# Minibinder designs against a Mycolicibacterium YbaB/EbfC protein

A methionine sat midway along an exposed β-strand of the target, a YbaB/EbfC family DNA-binding protein from Mycolicibacterium, with a helix lying alongside. The binder was a 66-residue miniprotein. All structures and effects on binding reported here came from computation, not from experiment.

Target sequence: MVEKSTRSAGGGIAVVTTERGLPVRMKIDGRELDRDAADLAREILLLCRVSATRQQVARRRGLEGGEMDSSLADRLGLASEAELETAEAALYGDSELLPDTWFKQP

Starting binder: DDIYFDLPGDLGAADDEEVIEEFGRAFDALLDRLVASGERSSRADLRREFESFKRDFKRRYRARLQ

The binder's N-terminal strand and the loop after it paired with the target's Val24, Met26 and Ile28 through backbone hydrogen bonds. Its first helix lay against target Leu22, Pro23, Ala41, Ile44, Leu45 and Trp102, and its second against target Ile28, Leu33, Asp34 and Ala37.

Each design was compared with the template, the best binder up to that point, and its mutations were kept only if it scored higher. Mutations always refer to the binder.

## Design 1

Ile20Trp + Phe23Val + Gly24Ile reduced predicted binding, and the model could not place the binder with confidence. In the first helix, Ile20 had rested on target Leu22, and Phe23 on target Leu22, Pro23 and Trp102. Removing that ring while enlarging its neighbours probably spoiled the fit, although all three replacements were hydrophobic.

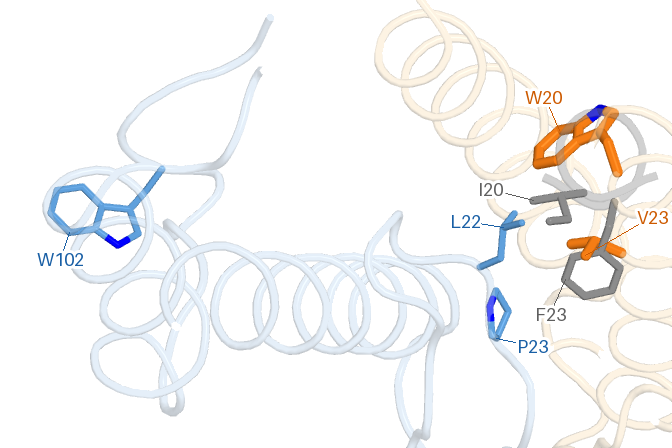
Phe23Val and Ile20Trp near target Leu22, Pro23 and Trp102, with old side chains gray, new ones orange and target residues blue. These views use one predicted model apiece and draw its polar contacts as dashes; the text counts only contacts that most of the models share.

## Design 2

Asp1Lys + Tyr4Arg + Leu31Glu + Val35Ala scored below the template, with no reliable binding mode. Leu31 had covered target Ala41 and Leu45, a nonpolar surface poorly suited to glutamate. Arginine at position 4 may also have been repelled by target Lys27, where the tyrosine had rested.

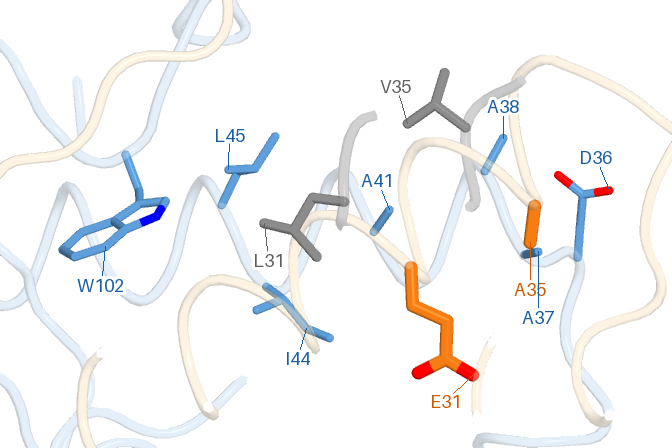
Leu31Glu and Val35Ala, overlaid on the template's pose, near target Ala38, Ala41 and Leu45.

## Design 3

Phe23Met + Leu31Val + Ser41Asn + Leu46Ala was much less likely to bind, by the model, and its position was uncertain. The Phe23 ring was removed, while Leu31 and Leu46, the latter against target Leu33 and Ala37, were both shortened. Thinning the hydrophobic surface of both helices at once was a plausible cause.

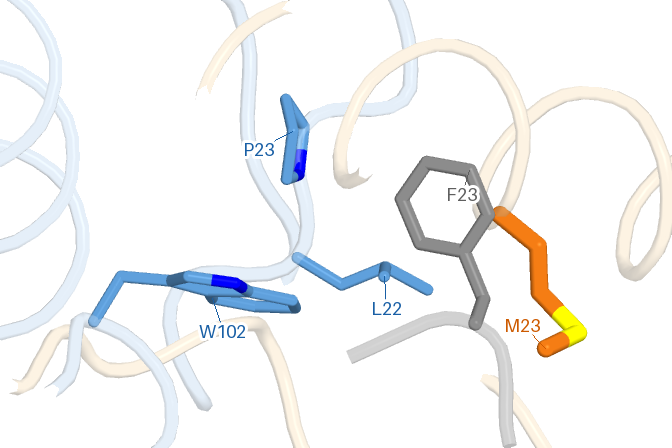
Phe23Met, overlaid on the template's pose, near target Leu22, Pro23 and Trp102.

## Design 4

With Asp2Asn + Phe5Glu + Ile20Leu + Arg43Ile, predicted binding fell sharply and no dependable complex emerged. Asp2 had formed a salt bridge with target Lys27, and Arg43 with target Asp34; neither replacement could do so. Glutamate also put a charge where Phe5 had covered target Met26. Any of these could have contributed.

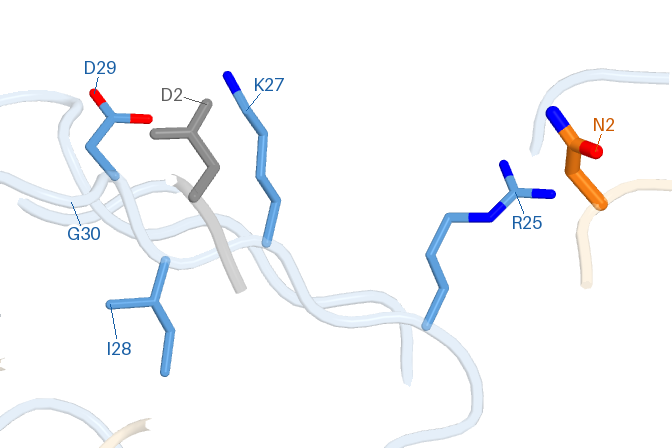
Asp2Asn, overlaid on the template's pose, near target Lys27, Asp29 and Gly30.

## Design 5

Leu7Gly + Arg43Gln + Leu46Val left predicted binding about the same. Gly7 lost the leucine's side-chain contacts but kept the backbone hydrogen bond to target Val24, which binder Pro8 now touched. Gln43 hydrogen-bonded to target Asp34 in place of the salt bridge, and Val46 still reached target Leu33 and Ala37. These substitutes apparently preserved enough of each role.

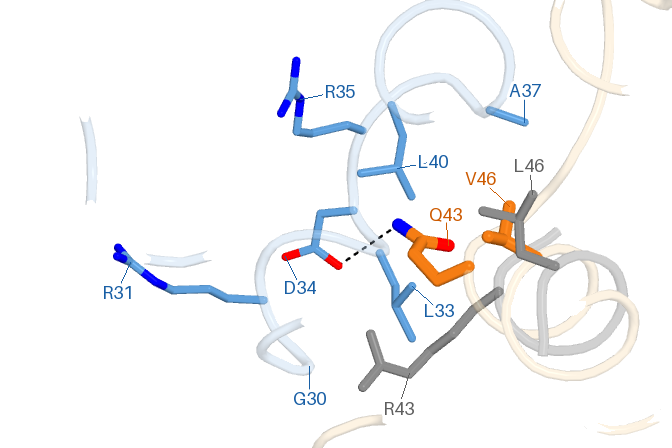
Arg43Gln and Leu46Val near target Leu33, Asp34 and Ala37.

## Design 6

Ile3Lys + Glu17Arg + Glu21Asp was expected to be a much weaker binder, and could not be positioned reliably. Ile3 had paired with target Ile28 and leaned on target Leu33, an unfavorable setting for a charge. Glu17Arg also turned the salt-bridge partner of target Arg20 into a like charge. Glu21 had made no lasting contact.

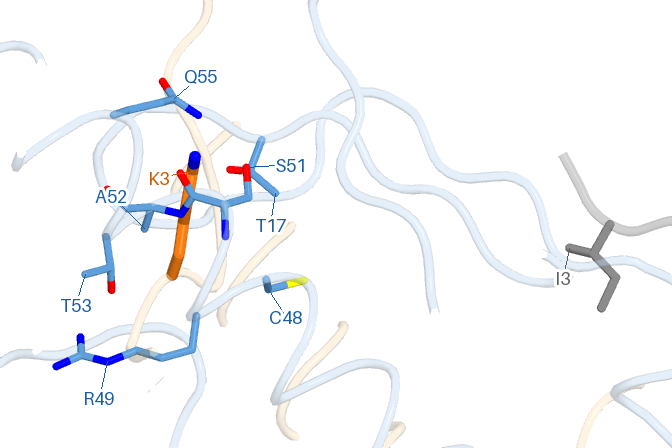
Ile3Lys, overlaid on the template's pose, with target Thr17, Cys48, Arg49 and Ala52 among the residues drawn.

## Design 7

Phe5Val + Leu7Ala + Phe27Leu greatly improved predicted binding and became the template. Val5 and Ala7 kept their backbone bonds and side-chain contacts with target Met26 and Val24, respectively. Leu27 held on to target Pro23 and Met26 but gave up the phenylalanine's contacts with target Ile44 and Trp102.

The binder shifted, bringing its Asp6 onto target Arg25, Glu21 onto target Leu22 and Val35 onto target Ala41, while its Glu17 salt bridge was lost. The smaller side chains may together have let it seat better around the target strand.

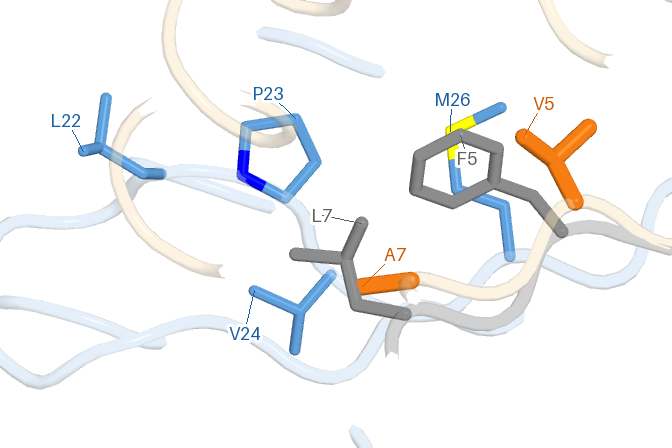
Phe5Val and Leu7Ala near target Leu22, Pro23, Val24 and Met26.

## Design 8

Asp28Ile + Asp32Glu + Glu39Arg + Ser41Arg scored above the template and replaced it. Asp28 had only grazed the target, whereas Ile28 settled against target Pro23 and Leu45, and Arg41 reached target Ala37 from the loop between the helices. Positions 32 and 39 made little or no contact. Exchanging a charge for a hydrophobic group beside a nonpolar patch was the likeliest benefit, though it was not tested alone.

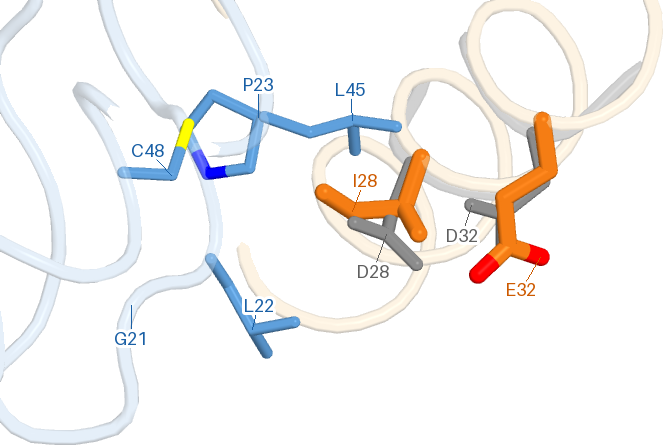
Asp28Ile and Asp32Glu near target Pro23, Leu45 and Cys48.

## Design 9

Val5Leu + Asp6Ile + Leu27Val scored level with the template. The strand's backbone bond to target Met26 survived, and Ile6 lay against target Arg25 as the aspartate had. Binder positions 5, 27 and 50 all lost side-chain contact with target Met26, which suggested some latitude in how that methionine was covered.

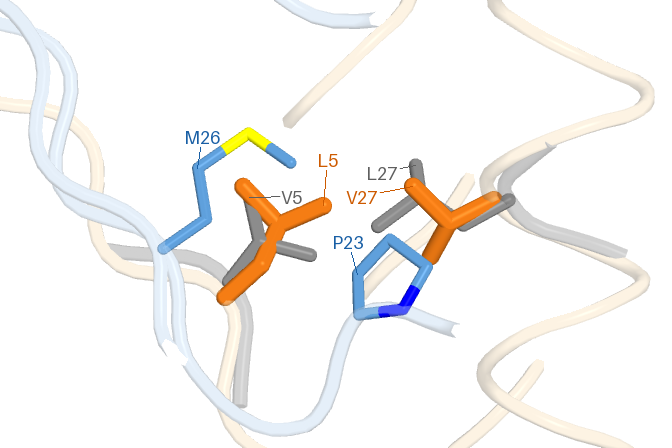
Val5Leu and Leu27Val near target Pro23 and Met26.

## Design 10

Asp1Ser + Asp2Glu + Glu21Lys + Arg43Met strongly reduced predicted binding and left the binding mode unresolved. Methionine could not reproduce the bonds from Arg43 to target Asp34 and the Gly30 backbone. Glu21 had formed a salt bridge with target Arg20 in this template, so lysine risked repulsion. Both changes looked more disruptive than those at the N-terminus.

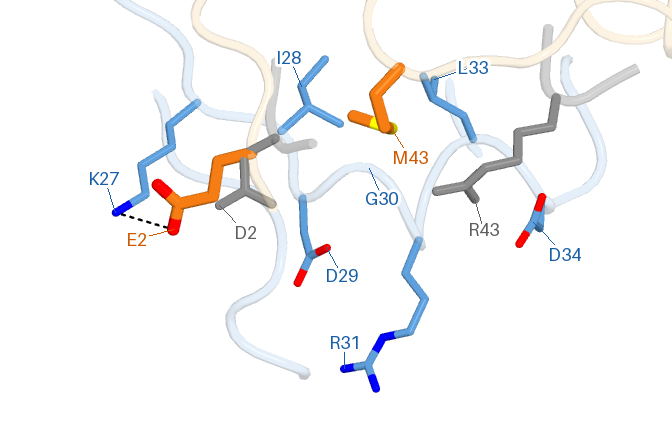
Asp2Glu and Arg43Met near target Lys27, Gly30, Leu33 and Asp34.

## Design 11

The model rated Asp1Val + Tyr4Asp + Arg25Asp + Arg43Gln as less likely to bind. Gln43 retained hydrogen bonds to target Gly30 and Asp34. However, Asp4 largely lost the tyrosine's contact with target Lys27, binder Asp25 withdrew from target Leu22, and Ala7 no longer paired with target Val24. This loosening probably outweighed a new salt bridge from Asp6 to target Arg25.

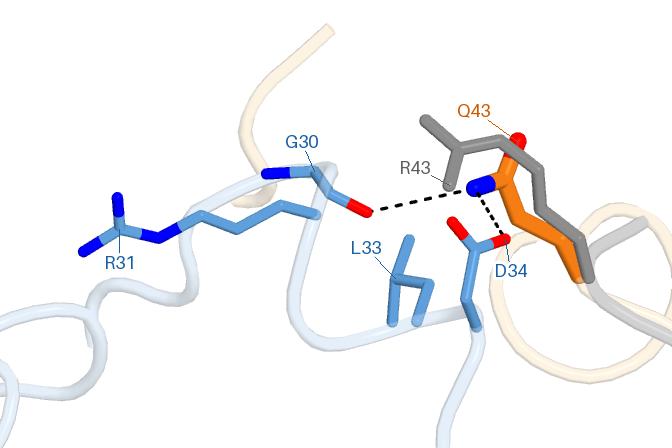
Arg43Gln near target Gly30, Leu33 and Asp34.

## Design 12

Asp2Arg + Asp6Ser + Gly24Asn scored far below the template. Arg2 gained a salt bridge to target Asp29 but faced a like charge in target Lys27 and lost the hydrogen bond to target Gly30. Ser6 still touched target Arg25. Asn24 pressed on target Leu22 and Pro23, while binder Ala7, Leu11 and Ile20 lost their packing on target Val24. Filling the space left by glycine may have wedged the surfaces apart.

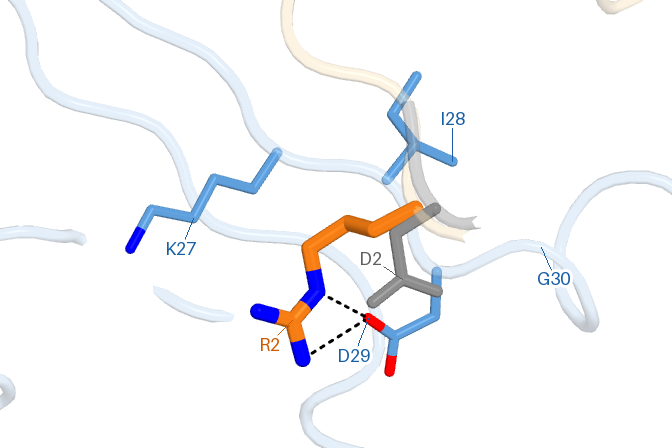
Asp2Arg near target Lys27, Asp29 and Gly30.

## Design 13

Asp1Ser + Gly9Arg + Glu21Ile was expected to be a stronger binder and was adopted as the template. Ile21 gave up the salt bridge to target Arg20 but offered target Leu22 a fully nonpolar partner. Arg9 reached from its loop to form a salt bridge with target Glu3, despite the nearby target Arg25. Either could have helped, whereas position 1 remained peripheral.

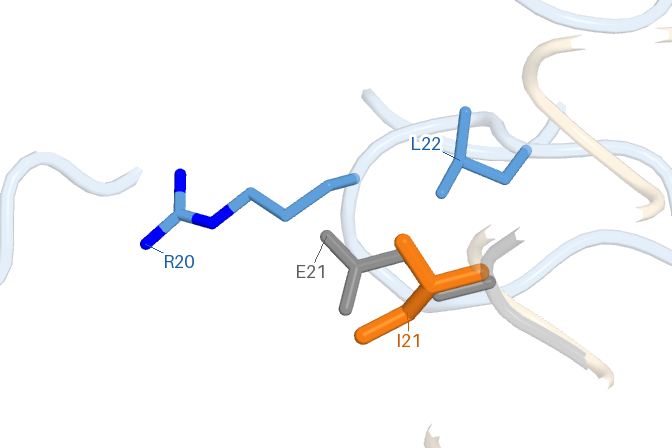
Glu21Ile near target Arg20 and Leu22.

## Design 14

Predicted binding was greatly reduced by Asp6Arg + Gly24Phe + Leu27Tyr. Phe24 spread across target Leu22, Pro23, Val24 and Met26, but Ala7 lost its backbone bond to target Val24 and Tyr27 lost touch with target Pro23. Arg6 left target Arg25, as expected of like charges. The added rings probably crowded the interface and disturbed the strand pairing.

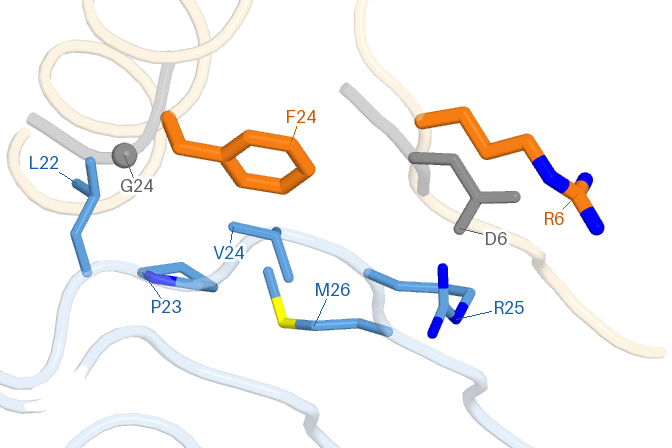
Gly24Phe and Asp6Arg near target Pro23, Val24, Arg25 and Met26.

## Design 15

Asp2Glu + Arg9Gly + Phe23Trp made no appreciable difference to predicted binding. Glu2 stayed against target Lys27 and Asp29 without the former salt bridge, and Gly9 dropped the one to target Glu3. Trp23 hydrogen-bonded to the backbone of target Pro23 and Val24. Either the indole compensated, or those exposed salt bridges had contributed little.

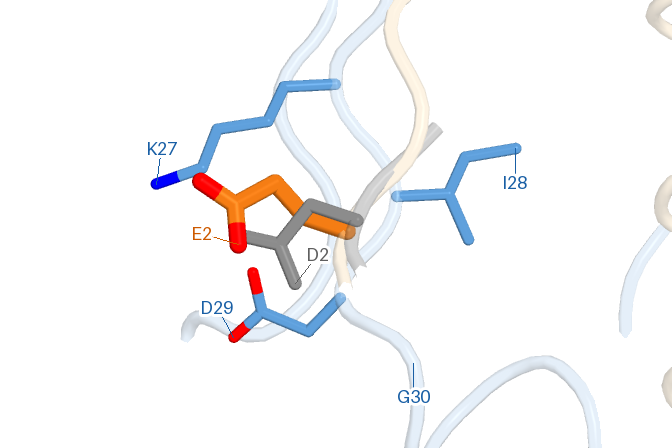
Asp2Glu near target Lys27, Asp29 and Gly30.

## Design 16

Asp6Glu + Phe23Leu + Leu34Ala was much less likely to bind, by the model. Glu6 remained against target Arg25, but Leu23 scarcely reached target Val24, where the phenylalanine had rested. Ala34 fell short of target Ala41, and binder Leu46 moved from target Leu33 to Leu40. As in designs 1 and 3, a decline accompanied the loss of the ring at position 23.

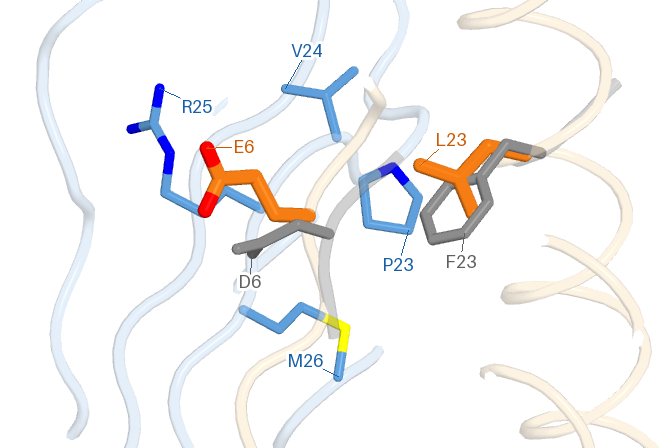
Asp6Glu and Phe23Leu near target Pro23, Val24 and Arg25.

## Design 17

Val5Phe + Arg9Gly + Leu31Ile scored far lower, without a trustworthy pose. Arg9Gly had been tolerated in design 15, which pointed to the other mutations. Phenylalanine had fitted beside target Met26 in the starting binder but may have been too bulky after the shift. β-Branched isoleucine may also have fitted target Ala41, Ile44 and Leu45 less well than leucine.

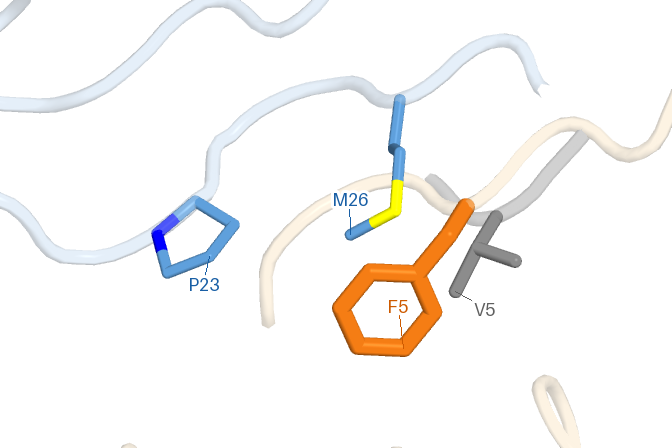
Val5Phe near target Pro23 and Met26.

## Design 18

With Leu31Met + Leu46Tyr + Arg47Ala, predicted binding was essentially unchanged. Flexible Met31 reproduced the leucine's contacts. Tyr46 kept target Leu33 and Ala37, reached target Leu40 and hydrogen-bonded to the backbone of target Arg35 and Ala37. Ala47 lost the arginine's contact with target Leu33, possibly cancelling any gain.

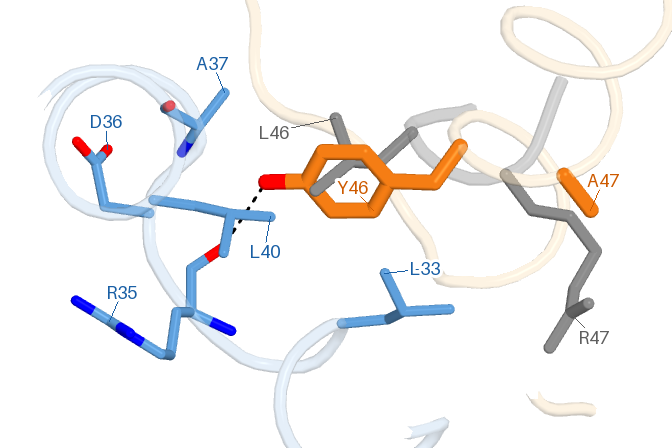
Leu46Tyr and Arg47Ala near target Leu33, Arg35, Ala37 and Leu40.

## Design 19

Tyr4Val + Phe23Tyr + Leu34Ala scored about the same as the template. All three positions lost most or all of their target contact, but binder Pro8 and Ile20 closed on target Val24, and Glu32 on target Leu45. Since Leu34Ala was tolerated here, Phe23Leu became a stronger suspect in design 16. Direct contacts did not explain why tyrosine would serve better than leucine.

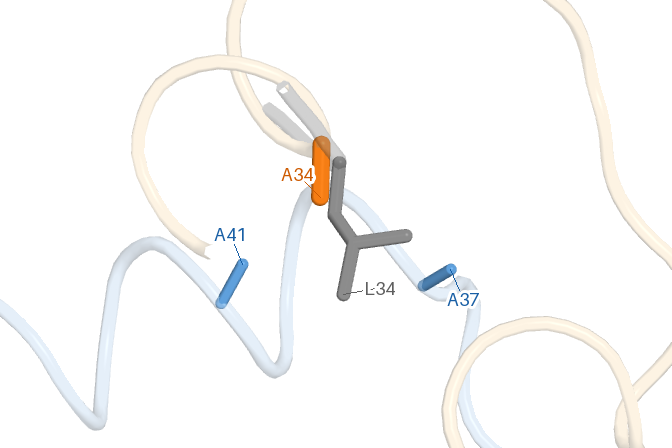
Leu34Ala near target Ala37 and Ala41.

## The final binder and what the target favored

Design 13, which also carried the mutations of designs 7 and 8, was the best overall. It scored far above the starting binder, with a confidently modelled interface.

Final binder: SDIYVDAPRDLGAADDEEVIIEFGRALIALLERLVASGRRRSRADLRREFESFKRDFKRRYRARLQ

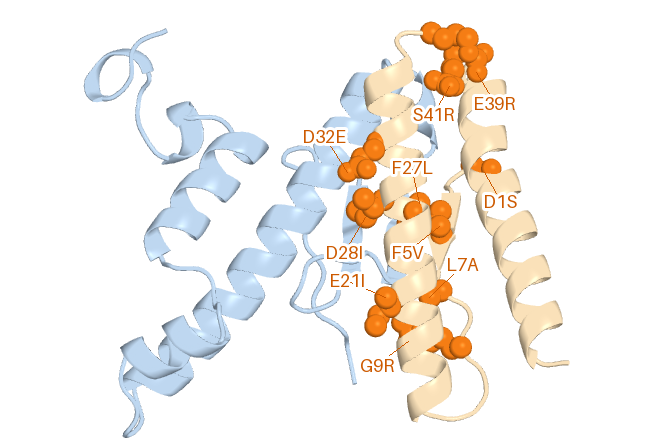
The final complex, with the target pale blue, the binder pale orange and side chains that differ from the start as orange spheres.

The predictions favored a binder paired backbone to backbone with target Ile28, Met26 and Val24 through positions 3, 5 and 7, with isoleucine at 3, a modest aliphatic residue at 5 and a small one at 7. Because mutations came in groups, each side-chain preference was an inference.

In the first helix, the model preferred isoleucine at 21 against target Leu22, an aromatic ring at 23, glycine at 24, leucine or valine at 27, and isoleucine at 28 against target Pro23 and Leu45. Leucine or methionine suited position 31, over target Ala41, Ile44 and Leu45. In the second helix, position 43 favored a hydrogen-bond donor for target Asp34, either arginine or glutamine, while 46 accepted valine, leucine or tyrosine beside target Leu33 and Ala37. An acidic residue at 2 suited target Lys27, although its salt bridge, like that of Arg9, appeared dispensable.

The predictions argued against charges on the hydrophobic face, positive residues opposite target Arg20, Arg25 or Lys27, β-branching at 31, and extra bulk at 24 or 27, where it could disturb the pairing with the target strand.